The site on this transcriptional regulator from Enterobacterales poses a mixed chemical problem. Acidic and basic side chains sit among alanines, isoleucines and a phenylalanine, spread over helices, strands and loops, so a binder has to cover greasy surface without stranding the charges beside it.

The target sequence is: MLKYINVYAFVSKHPFEKPLHRLIMYRVWAAGGSDGQGERIINNDAMAEFCCCSKQALYKETKVLERQGFLAVRKIASVTIDAKAKIEPVRAYTIVYGGK

The starting binder is a 124-residue nanobody: QVQLVESGGGLVQAGGSLKVSCAASGRSISTAIMAWFRQAPGKEREFVSGISSSGSTKYADSVKGRFTISRDNTKNTVSLQMDSLKPEDTAVYYCAAMYPVPGYNSGNDYRLYWGQGTQVTVSS

Structure prediction before any mutation:
């Protein structure tokens, strides 16, 4: 079942059911910096913009990816960021693969 | 690589006080947003308090006025002073470090690290 050598190969080559699924998975992978791994906080507006979709579509399809066992999403009630004082729900994303 | 180790948890009576601390290693916290989260049995992990790299603080409504977050960049630690504790505050308390990285299209993404947690139990 684990046929890819690392997470980048997985997100690049796996036959996801929709193009949007690959966009989501790739964006989460890209947020990992040099190691491509770990839990990442990505602003919801920025994620939707990257994926060229509505937030509704983003939330729907991330749930599909979670059900398929490819993505874990944790809702975080707020994050303190120097440039923003407003409390907003944000999401932390983890790719679930046996990966490297 | 960043490692976070919490300490200071324990058993305390309602109305009491407790201080939990988080020691970071592997990387300075000076550029990070540091935060405390907590998770009670059967509940999702929830935000408690955060402190930005510039020292700005935020608190969940449920703890505002009772809890005080602080950071010491020289010792590479973040602390949470918890006063007027209630049984509802019983949880595992997790330290989190959020380091900014360049975002793909705008703003910053954050690399998120978690500690192992420290148990705080408030008895009635």
């Amino acid at each position: 079942m684990l046929k890819y050598i690392n997470v980048y190969a997985f997100v690049s080559k796996h036959p996801f059911e929709k193009p949007l699924h690959r966009l989501i998975m790739y964006r989460v992978w890209a947020a990992g910096g040099s190691d491509g791994q770990g839990e990442r906080i990505i602003n919801n507006d920025a994620m939707a913009e990257f994926c060229c979709c509505s937030k509704q579509a983003l939330y729907k399809e991330t749930k599909v990816l979670e059900r398929q066992g490819f993505l874990a999403v944790r809702k975080i009630a707020s994050v303190t960021i120097d440039a923003k004082a407003k409390i907003e729900p944000v999401r932390a994303y983890t790719i679930v693969y046996g990966g490297k | 690589q960043v490692q976070l180790v919490e300490s200071g948890g324990g058993l305390v009576q309602a109305g009491g006080s407790l201080k939990v601390s988080c020691a970071a290693s592997g990387r300075s916290i000076s550029t990070a947003i540091m935060a405390w989260f907590r998770q009670a049995p059967g509940k999702e992990r929830e935000f408690v308090s955060g402190i930005s790299s510039s020292g700005s603080t935020k608190y969940a409504d449920s703890v505002k006025g009772r809890f005080t977050i602080s950071r010491d960049n020289t010792k590479n630690t973040v602390s949470l002073q918890m006063d007027s504790l209630k049984p509802e505050d019983t949880a595992v308390y997790y330290c989190a470090a959020m380091y900014p990285v360049p975002g793909y299209n705008s703003g910053n993404d954050y690399r998120l690290y978690w500690g192992q947690g420290t148990q705080v139990t408030v008895s009635s």

Numbering runs sequentially along each chain and follows no antibody scheme. Every structure and binding effect described here is a computed prediction, not a measurement. Each trial mutates the baseline, meaning the best design so far.

Trial 1 is Lys58Glu in CDR2, where the lysine lies against target Thr80 and Ile87. Predicted binding is impaired. The variant has no reliable docking position, so the cause is uncertain, though a shorter, acidic side chain may suit that patch poorly.

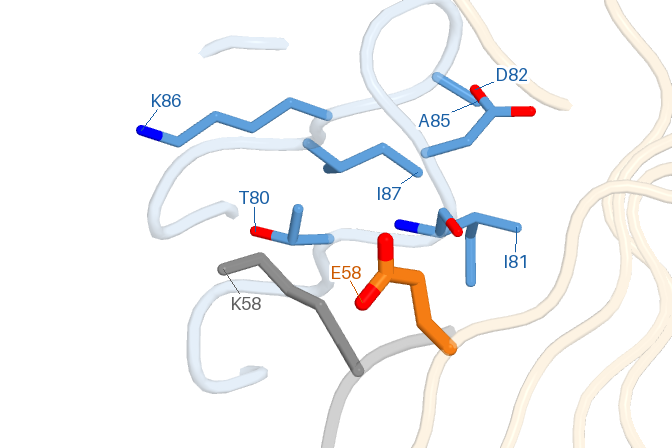
Lys58Glu near target Thr80 and Ile87, with the old side chain gray, the new one orange and target residues blue. These views use one predicted model apiece and draw its polar contacts as dashes; a bond that most other predictions lack is treated as absent in the text.

Trial 2 evaluates Ser106Arg, at a CDR3 serine with no steady target contact. The result is a tighter predicted binder and becomes the baseline. The arginine rests on target Asp45 and Ala46 and forms a salt bridge with Glu49. Its length and positive charge probably let it exploit an acidic helix surface that serine cannot reach.

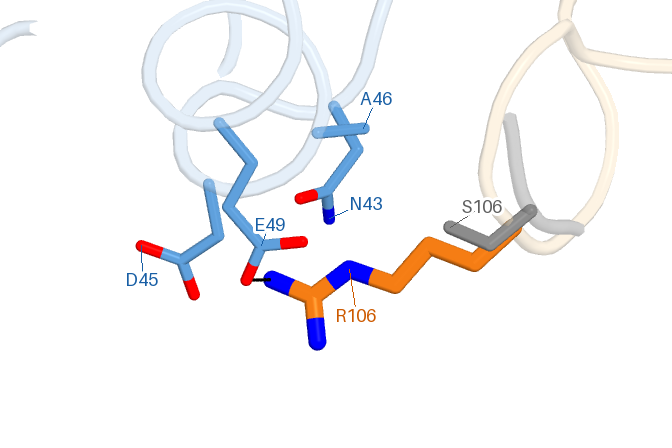
Ser106Arg beside target Asp45, Ala46 and Glu49.

Trial 3 is Leu112Asn in CDR3. The leucine pairs backbone to backbone with target Glu39 and leans on Glu39 and Ile41. In this variant, modelled binding is weaker than in the baseline. Asparagine keeps the pairing, touches Ile41 and adds a hydrogen bond to Glu39, which apparently does not repay the loss of hydrophobic cover.

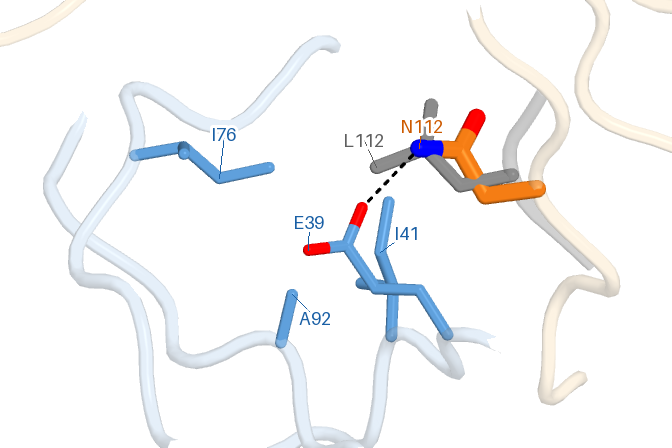
Leu112Asn beside target Glu39 and Ile41.

Trial 4 combines Lys58Tyr with Tyr104Phe and Asp109Val in CDR3. In this baseline Lys58 grazes target Ala85, Tyr104 covers target Arg27, Ala30 and Phe50, and Asp109 salt-bridges to target Arg27 while touching Ala31. Computed binding is impaired. Tyr58 meets Ala85, Phe104 keeps the ring's contacts, and Val109 touches target Ala31 and Ile42. The binder shifts, gaining a backbone bond to target Asn43 but losing the hydrogen bonds of its own Asn105. Those losses and the missing salt bridge may outweigh the gains.

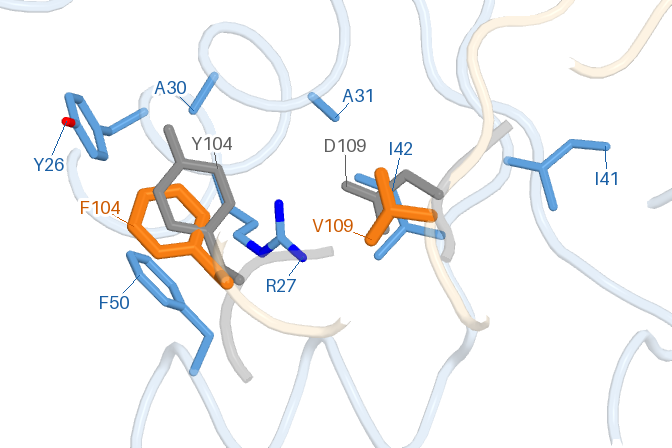
Tyr104Phe and Asp109Val near target Arg27, Ala31 and Phe50.

Trial 5 evaluates Ser52His, Arg106Tyr and Leu112Glu. Ser52 in CDR2 brushes target Ile81, Arg106 pairs with target Glu49, and Leu112 sits on target Glu39 and Ile41. The result is a far looser predicted binder, with no dependable placement. Removing a salt bridge and putting an acid beside Glu39 are both plausible causes.

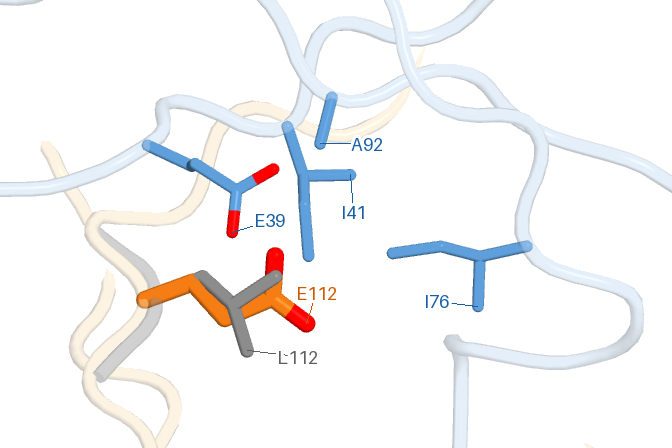
Leu112Glu, overlaid on the earlier pose, near target Glu39 and Ile41.

Trial 6 makes Ile33Trp in CDR1, with Tyr110Ile and Tyr113Met in CDR3. Of the old residues, only Tyr110 has steady contact here, touching target Ile41 and pairing with its backbone. Modelled binding is stronger, and all three mutations enter the baseline. Trp33 reaches target Thr80 and Ile81, Ile110 retains both Ile41 interactions, and Met113 meets target Gly38. Better coverage of the two loops may outweigh the packing lost at binder Met98 and Asp109, but no single mutation can be credited.

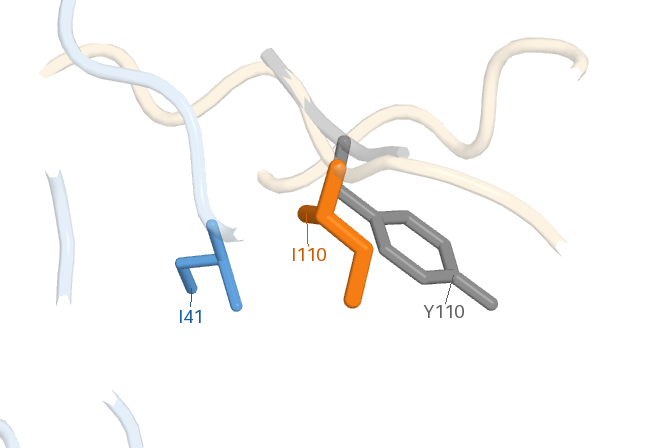
Tyr110Ile beside target Ile41.

Trial 7 combines Trp33Thr, Asp109Ile and Arg111Tyr. Trp33 covers target Thr80 and Ile81, Asp109 pairs with target Arg27, and Arg111 in CDR3 lies against target Arg40 despite their like charges. Predicted binding is severely impaired, and no trustworthy pose emerges. Losing loop coverage and a salt bridge could contribute, as could replacing the arginine.

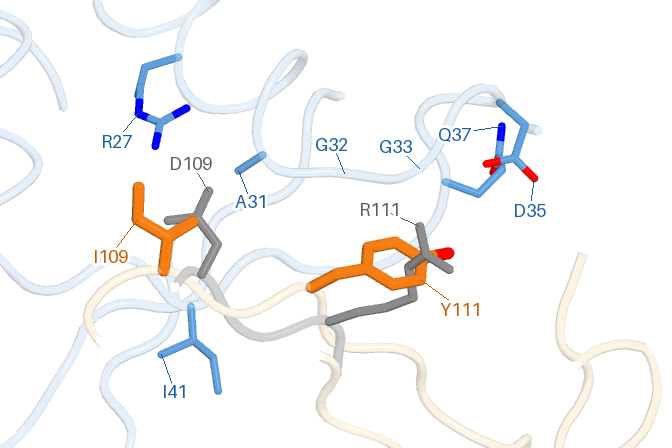
Arg111Tyr and Asp109Ile near target Arg27, Asp35 and Gln37.

Trial 8 evaluates Gly50Pro in CDR2, with Gly103Gln and Arg111Lys in CDR3. Gly50 has no steady contact, Gly103 skims target Arg27, and Arg111 touches target Arg40. The variant is predicted to bind about as tightly as the baseline, which stays. Pro50 remains out of contact, Gln103 rests on Arg27, and Lys111 takes over the arginine's contact. Gains at target Lys75 and Ala77 may offset losses at Ala46, Val79 and Thr80.

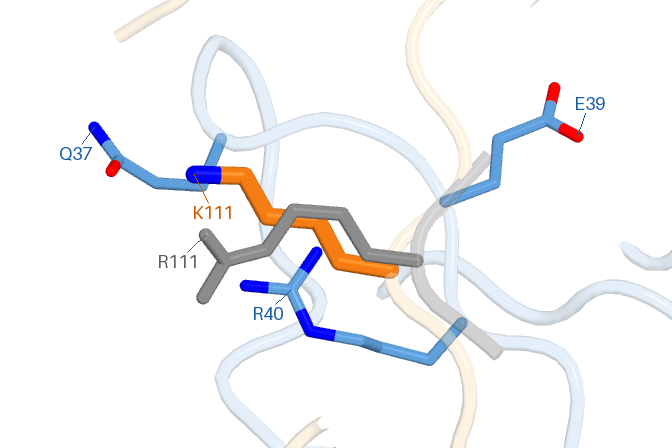
Arg111Lys near target Gln37, Glu39 and Arg40.

Trial 9 makes Asp109Asn, Ile110Asn and Leu112Val, altering the partner of target Arg27 and both residues paired with the target strand at Glu39 and Ile41. Modelled binding is far weaker, and the binder cannot be placed with confidence. Neutralizing the acid while thinning the strand's hydrophobic cover is a likely explanation.

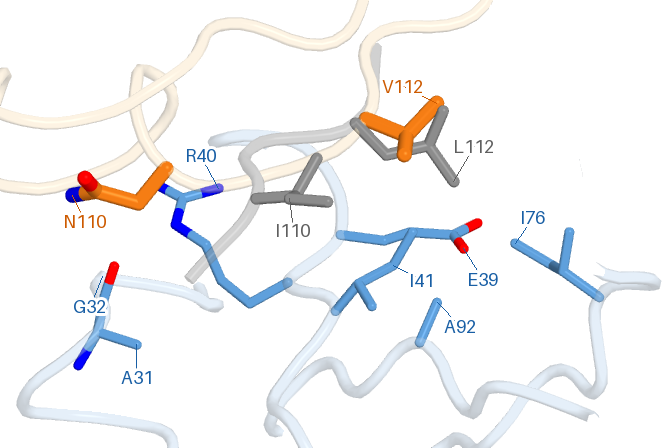
Ile110Asn and Leu112Val, overlaid on the earlier pose, near target Glu39 and Ile41.

Trial 10 combines Trp33Thr, Tyr104Ile and Asn105Pro. Trp33 lies on target Thr80 and Ile81, and Tyr104 on target Arg27 and Ala30. Asn105 in CDR3 hydrogen-bonds to target Glu49 and the Ala46 backbone. Computed binding is greatly impaired. Thr33 hardly reaches Ile81, Ile104 makes a backbone hydrogen bond to Arg27, and both Ile104 and Pro105 touch target Phe50. Binder Arg106 also loses its packing. Proline cannot donate hydrogen bonds, which may loosen this stretch of CDR3.

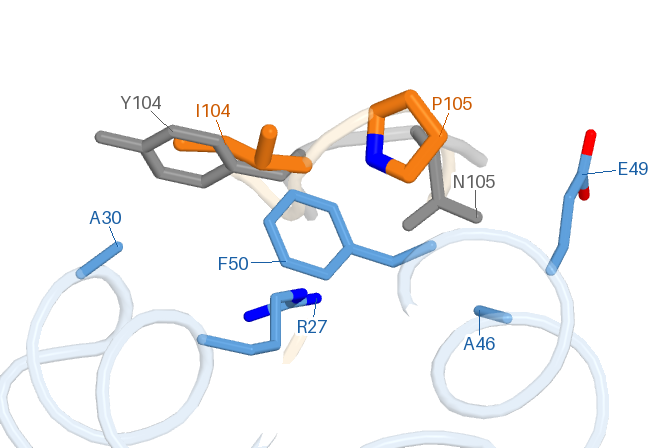
Tyr104Ile and Asn105Pro near target Arg27, Glu49 and Phe50.

Trial 11 evaluates Asn105Met alone, replacing the amide that bonds to target Ala46 and Glu49. The result is a looser predicted binder. Methionine lies against target Glu49 and Phe50 without either hydrogen bond, and binder Trp33 loses target Thr80. This suggests that position 105 needs polar bonding more than bulk.

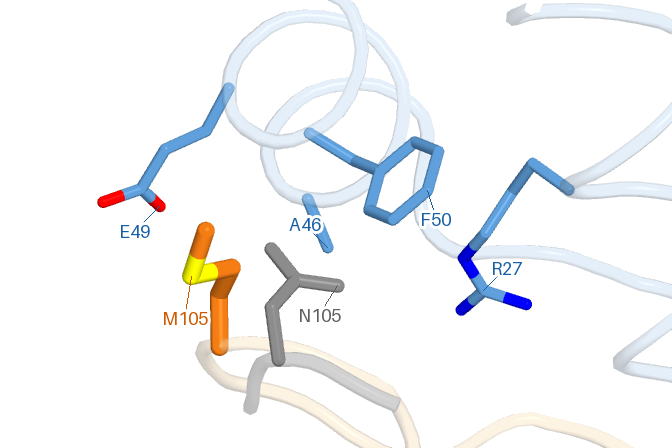
Asn105Met beside target Ala46, Glu49 and Phe50.

Trial 12 makes Tyr99Phe, Tyr104Ile and Asn108Pro, all in CDR3. Tyr104 touches target Arg27 and Ala30, while the other two have no steady partner. Modelled binding is stronger, and this becomes the baseline. Ile104 keeps the same contacts, Phe99 and Pro108 make no steady ones, and binder Arg111 gains target Gln37. The contacts explain little, although proline might stiffen the loop in a useful shape.

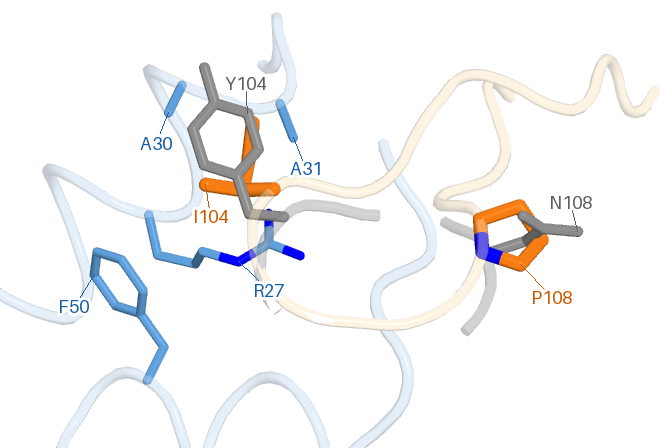
Tyr104Ile and Asn108Pro near target Arg27, Ala30 and Ala31.

Trial 13 combines Arg106Leu, Ile110Thr and Arg111Tyr. Arg106 engages target Ala46 and Glu49, Ile110 touches target Ile41 and Ile81, and Arg111 lies along target Gln37 and Arg40. Predicted binding is sharply impaired, with no credible pose. Leucine cannot form the salt bridge and threonine offers less nonpolar surface, but any of the three could be responsible.

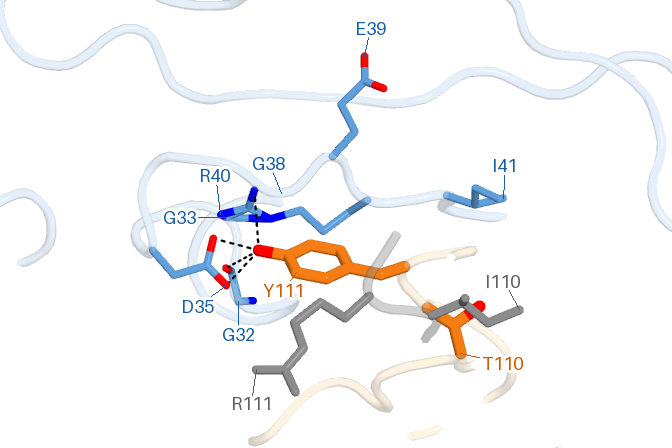
Arg111Tyr and Ile110Thr near target Asp35, Arg40 and Ile41.

Trial 14 evaluates Ile104Leu, Asp109Tyr and Ile110Phe. Ile104 rests on target Arg27 and Ala30, Asp109 pairs with that arginine, and Ile110 contacts target Ile41 and Ile81. The result is a far looser predicted binder whose placement is unresolved. The acid is gone, and two new rings may crowd the interface.

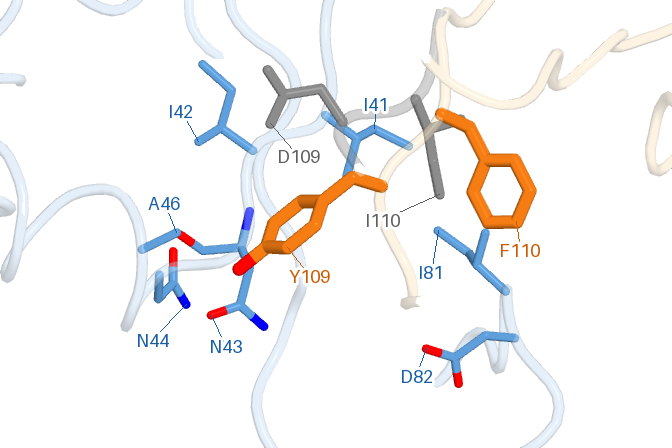
Asp109Tyr and Ile110Phe, overlaid on the earlier pose, near target Ile41, Ile42 and Ile81.

Trial 15 makes Asn105Val, Arg106Ser and Ile110Val. Asn105 now hydrogen-bonds to target Arg27 as well as Ala46 and Glu49, Arg106 also engages Glu49, and Ile110 pairs with target Ile41. Modelled binding is far weaker, without a reliable docking position. Removing both partners of Glu49 is a reasonable suspect.

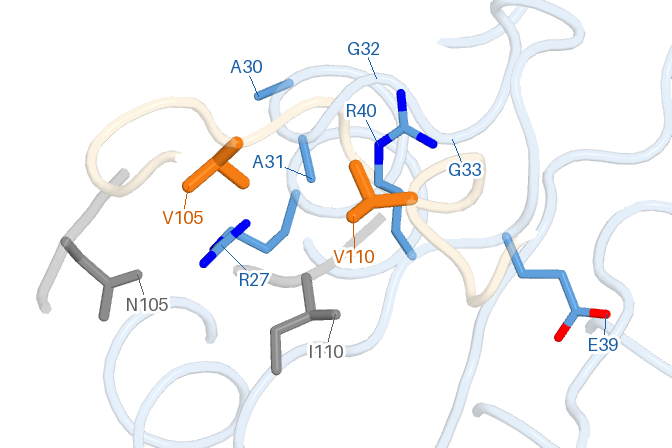
Asn105Val and Ile110Val, overlaid on the earlier pose, near target Arg27, Ala31 and Arg40.

Trial 16 is Arg111Phe alone, replacing the side chain that lies along target Gln37 and Arg40. Computed binding is severely impaired, even though a like-charge pairing disappears. The ring settles on target Gly33 and Gly38, while binder Met113 loses Gly38 and binder Asn105 loses its bond to target Glu49. A rigid aromatic here seems to disturb its neighbors, which also fits both trials containing Arg111Tyr.

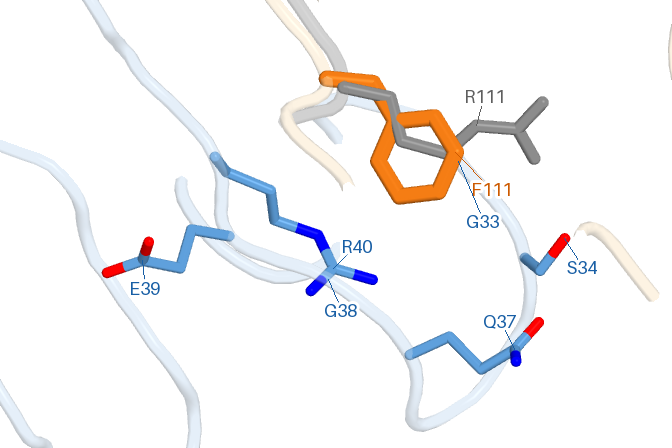
Arg111Phe near target Gly33, Gly38 and Arg40.

Trial 17 evaluates Leu112Ile, at the leucine covering target Glu39 and Ile41. The variant is predicted to bind about as tightly as the baseline, so leucine stays. Isoleucine preserves both contacts and the backbone bond, as one might expect of a similar hydrophobe. New framework contacts with target Arg74, Lys75 and Ala77 bring no clear benefit.

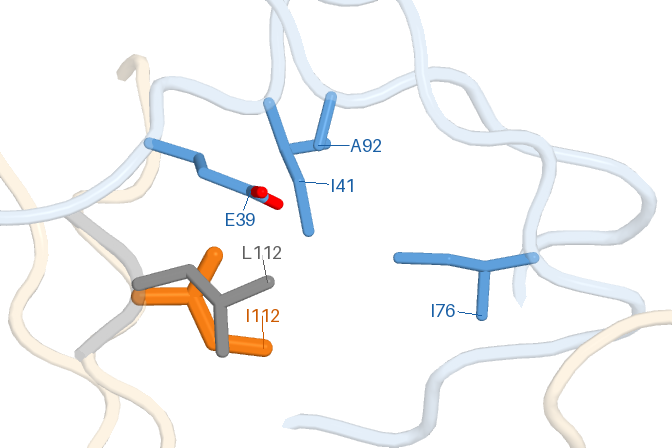
Leu112Ile beside target Glu39, Ile41 and Ile76.

Trial 18 combines Lys58Asn, Asn105Thr and Ile110Met. Lys58 just brushes target Thr80, Asn105 bonds to target Arg27, Ala46 and Glu49, and Ile110 touches target Ile41 and Ile81. Modelled binding is far weaker, and the pose is uncertain. Threonine may be too short to reproduce the amide's bonds, though its effect is not isolated.

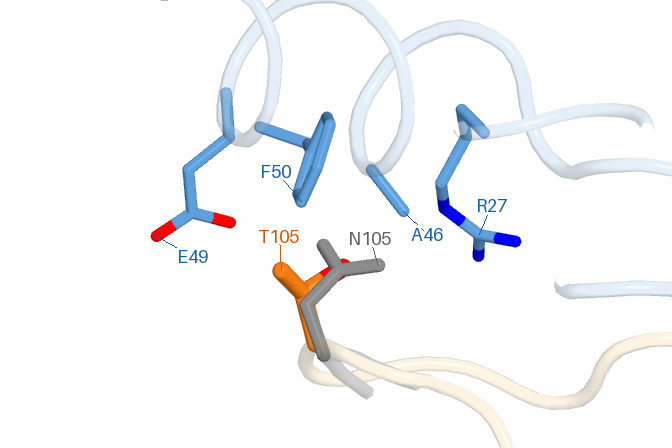
Asn105Thr near target Arg27, Ala46 and Glu49.

The best design overall is the one from trial 12, carrying Ile33Trp, Tyr99Phe, Tyr104Ile, Ser106Arg, Asn108Pro, Tyr110Ile and Tyr113Met. It is predicted to bind far better than the starting nanobody, with moderate confidence in the modelled interface.

Its sequence is: QVQLVESGGGLVQAGGSLKVSCAASGRSISTAWMAWFRQAPGKEREFVSGISSSGSTKYADSVKGRFTISRDNTKNTVSLQMDSLKPEDTAVYYCAAMFPVPGINRGPDIRLMWGQGTQVTVSS

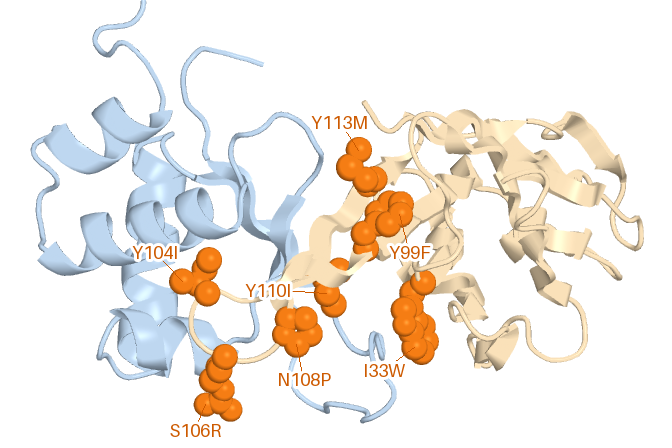
The final complex, with the target pale blue, the binder pale orange and side chains that differ from the start as orange spheres.

The predictions favor an interface carried mainly by CDR3. Against the target helices they favor matched polar groups: Asn105 for hydrogen bonds, Arg106 for target Glu49 and Asp109 for target Arg27. Single mutations support the first two, while the evidence for Asp109 comes only from combinations. Along the target strand at Glu39 and Ile41, they favor backbone pairing backed by hydrophobic side chains, with isoleucine at binder position 110 and leucine or isoleucine at 112. Between these, position 111 suits a long, flexible cation such as arginine or apparently lysine.

Around that core, binder Trp33 and Met113 cover target loops and Ile104 covers target Arg27 and Ala30, though each is favored only as part of a group. The predictions argue against an aromatic at binder position 111, a polar residue at 112, glutamate at 58, and trading the helix-facing hydrogen bonds and salt bridges for nonpolar bulk.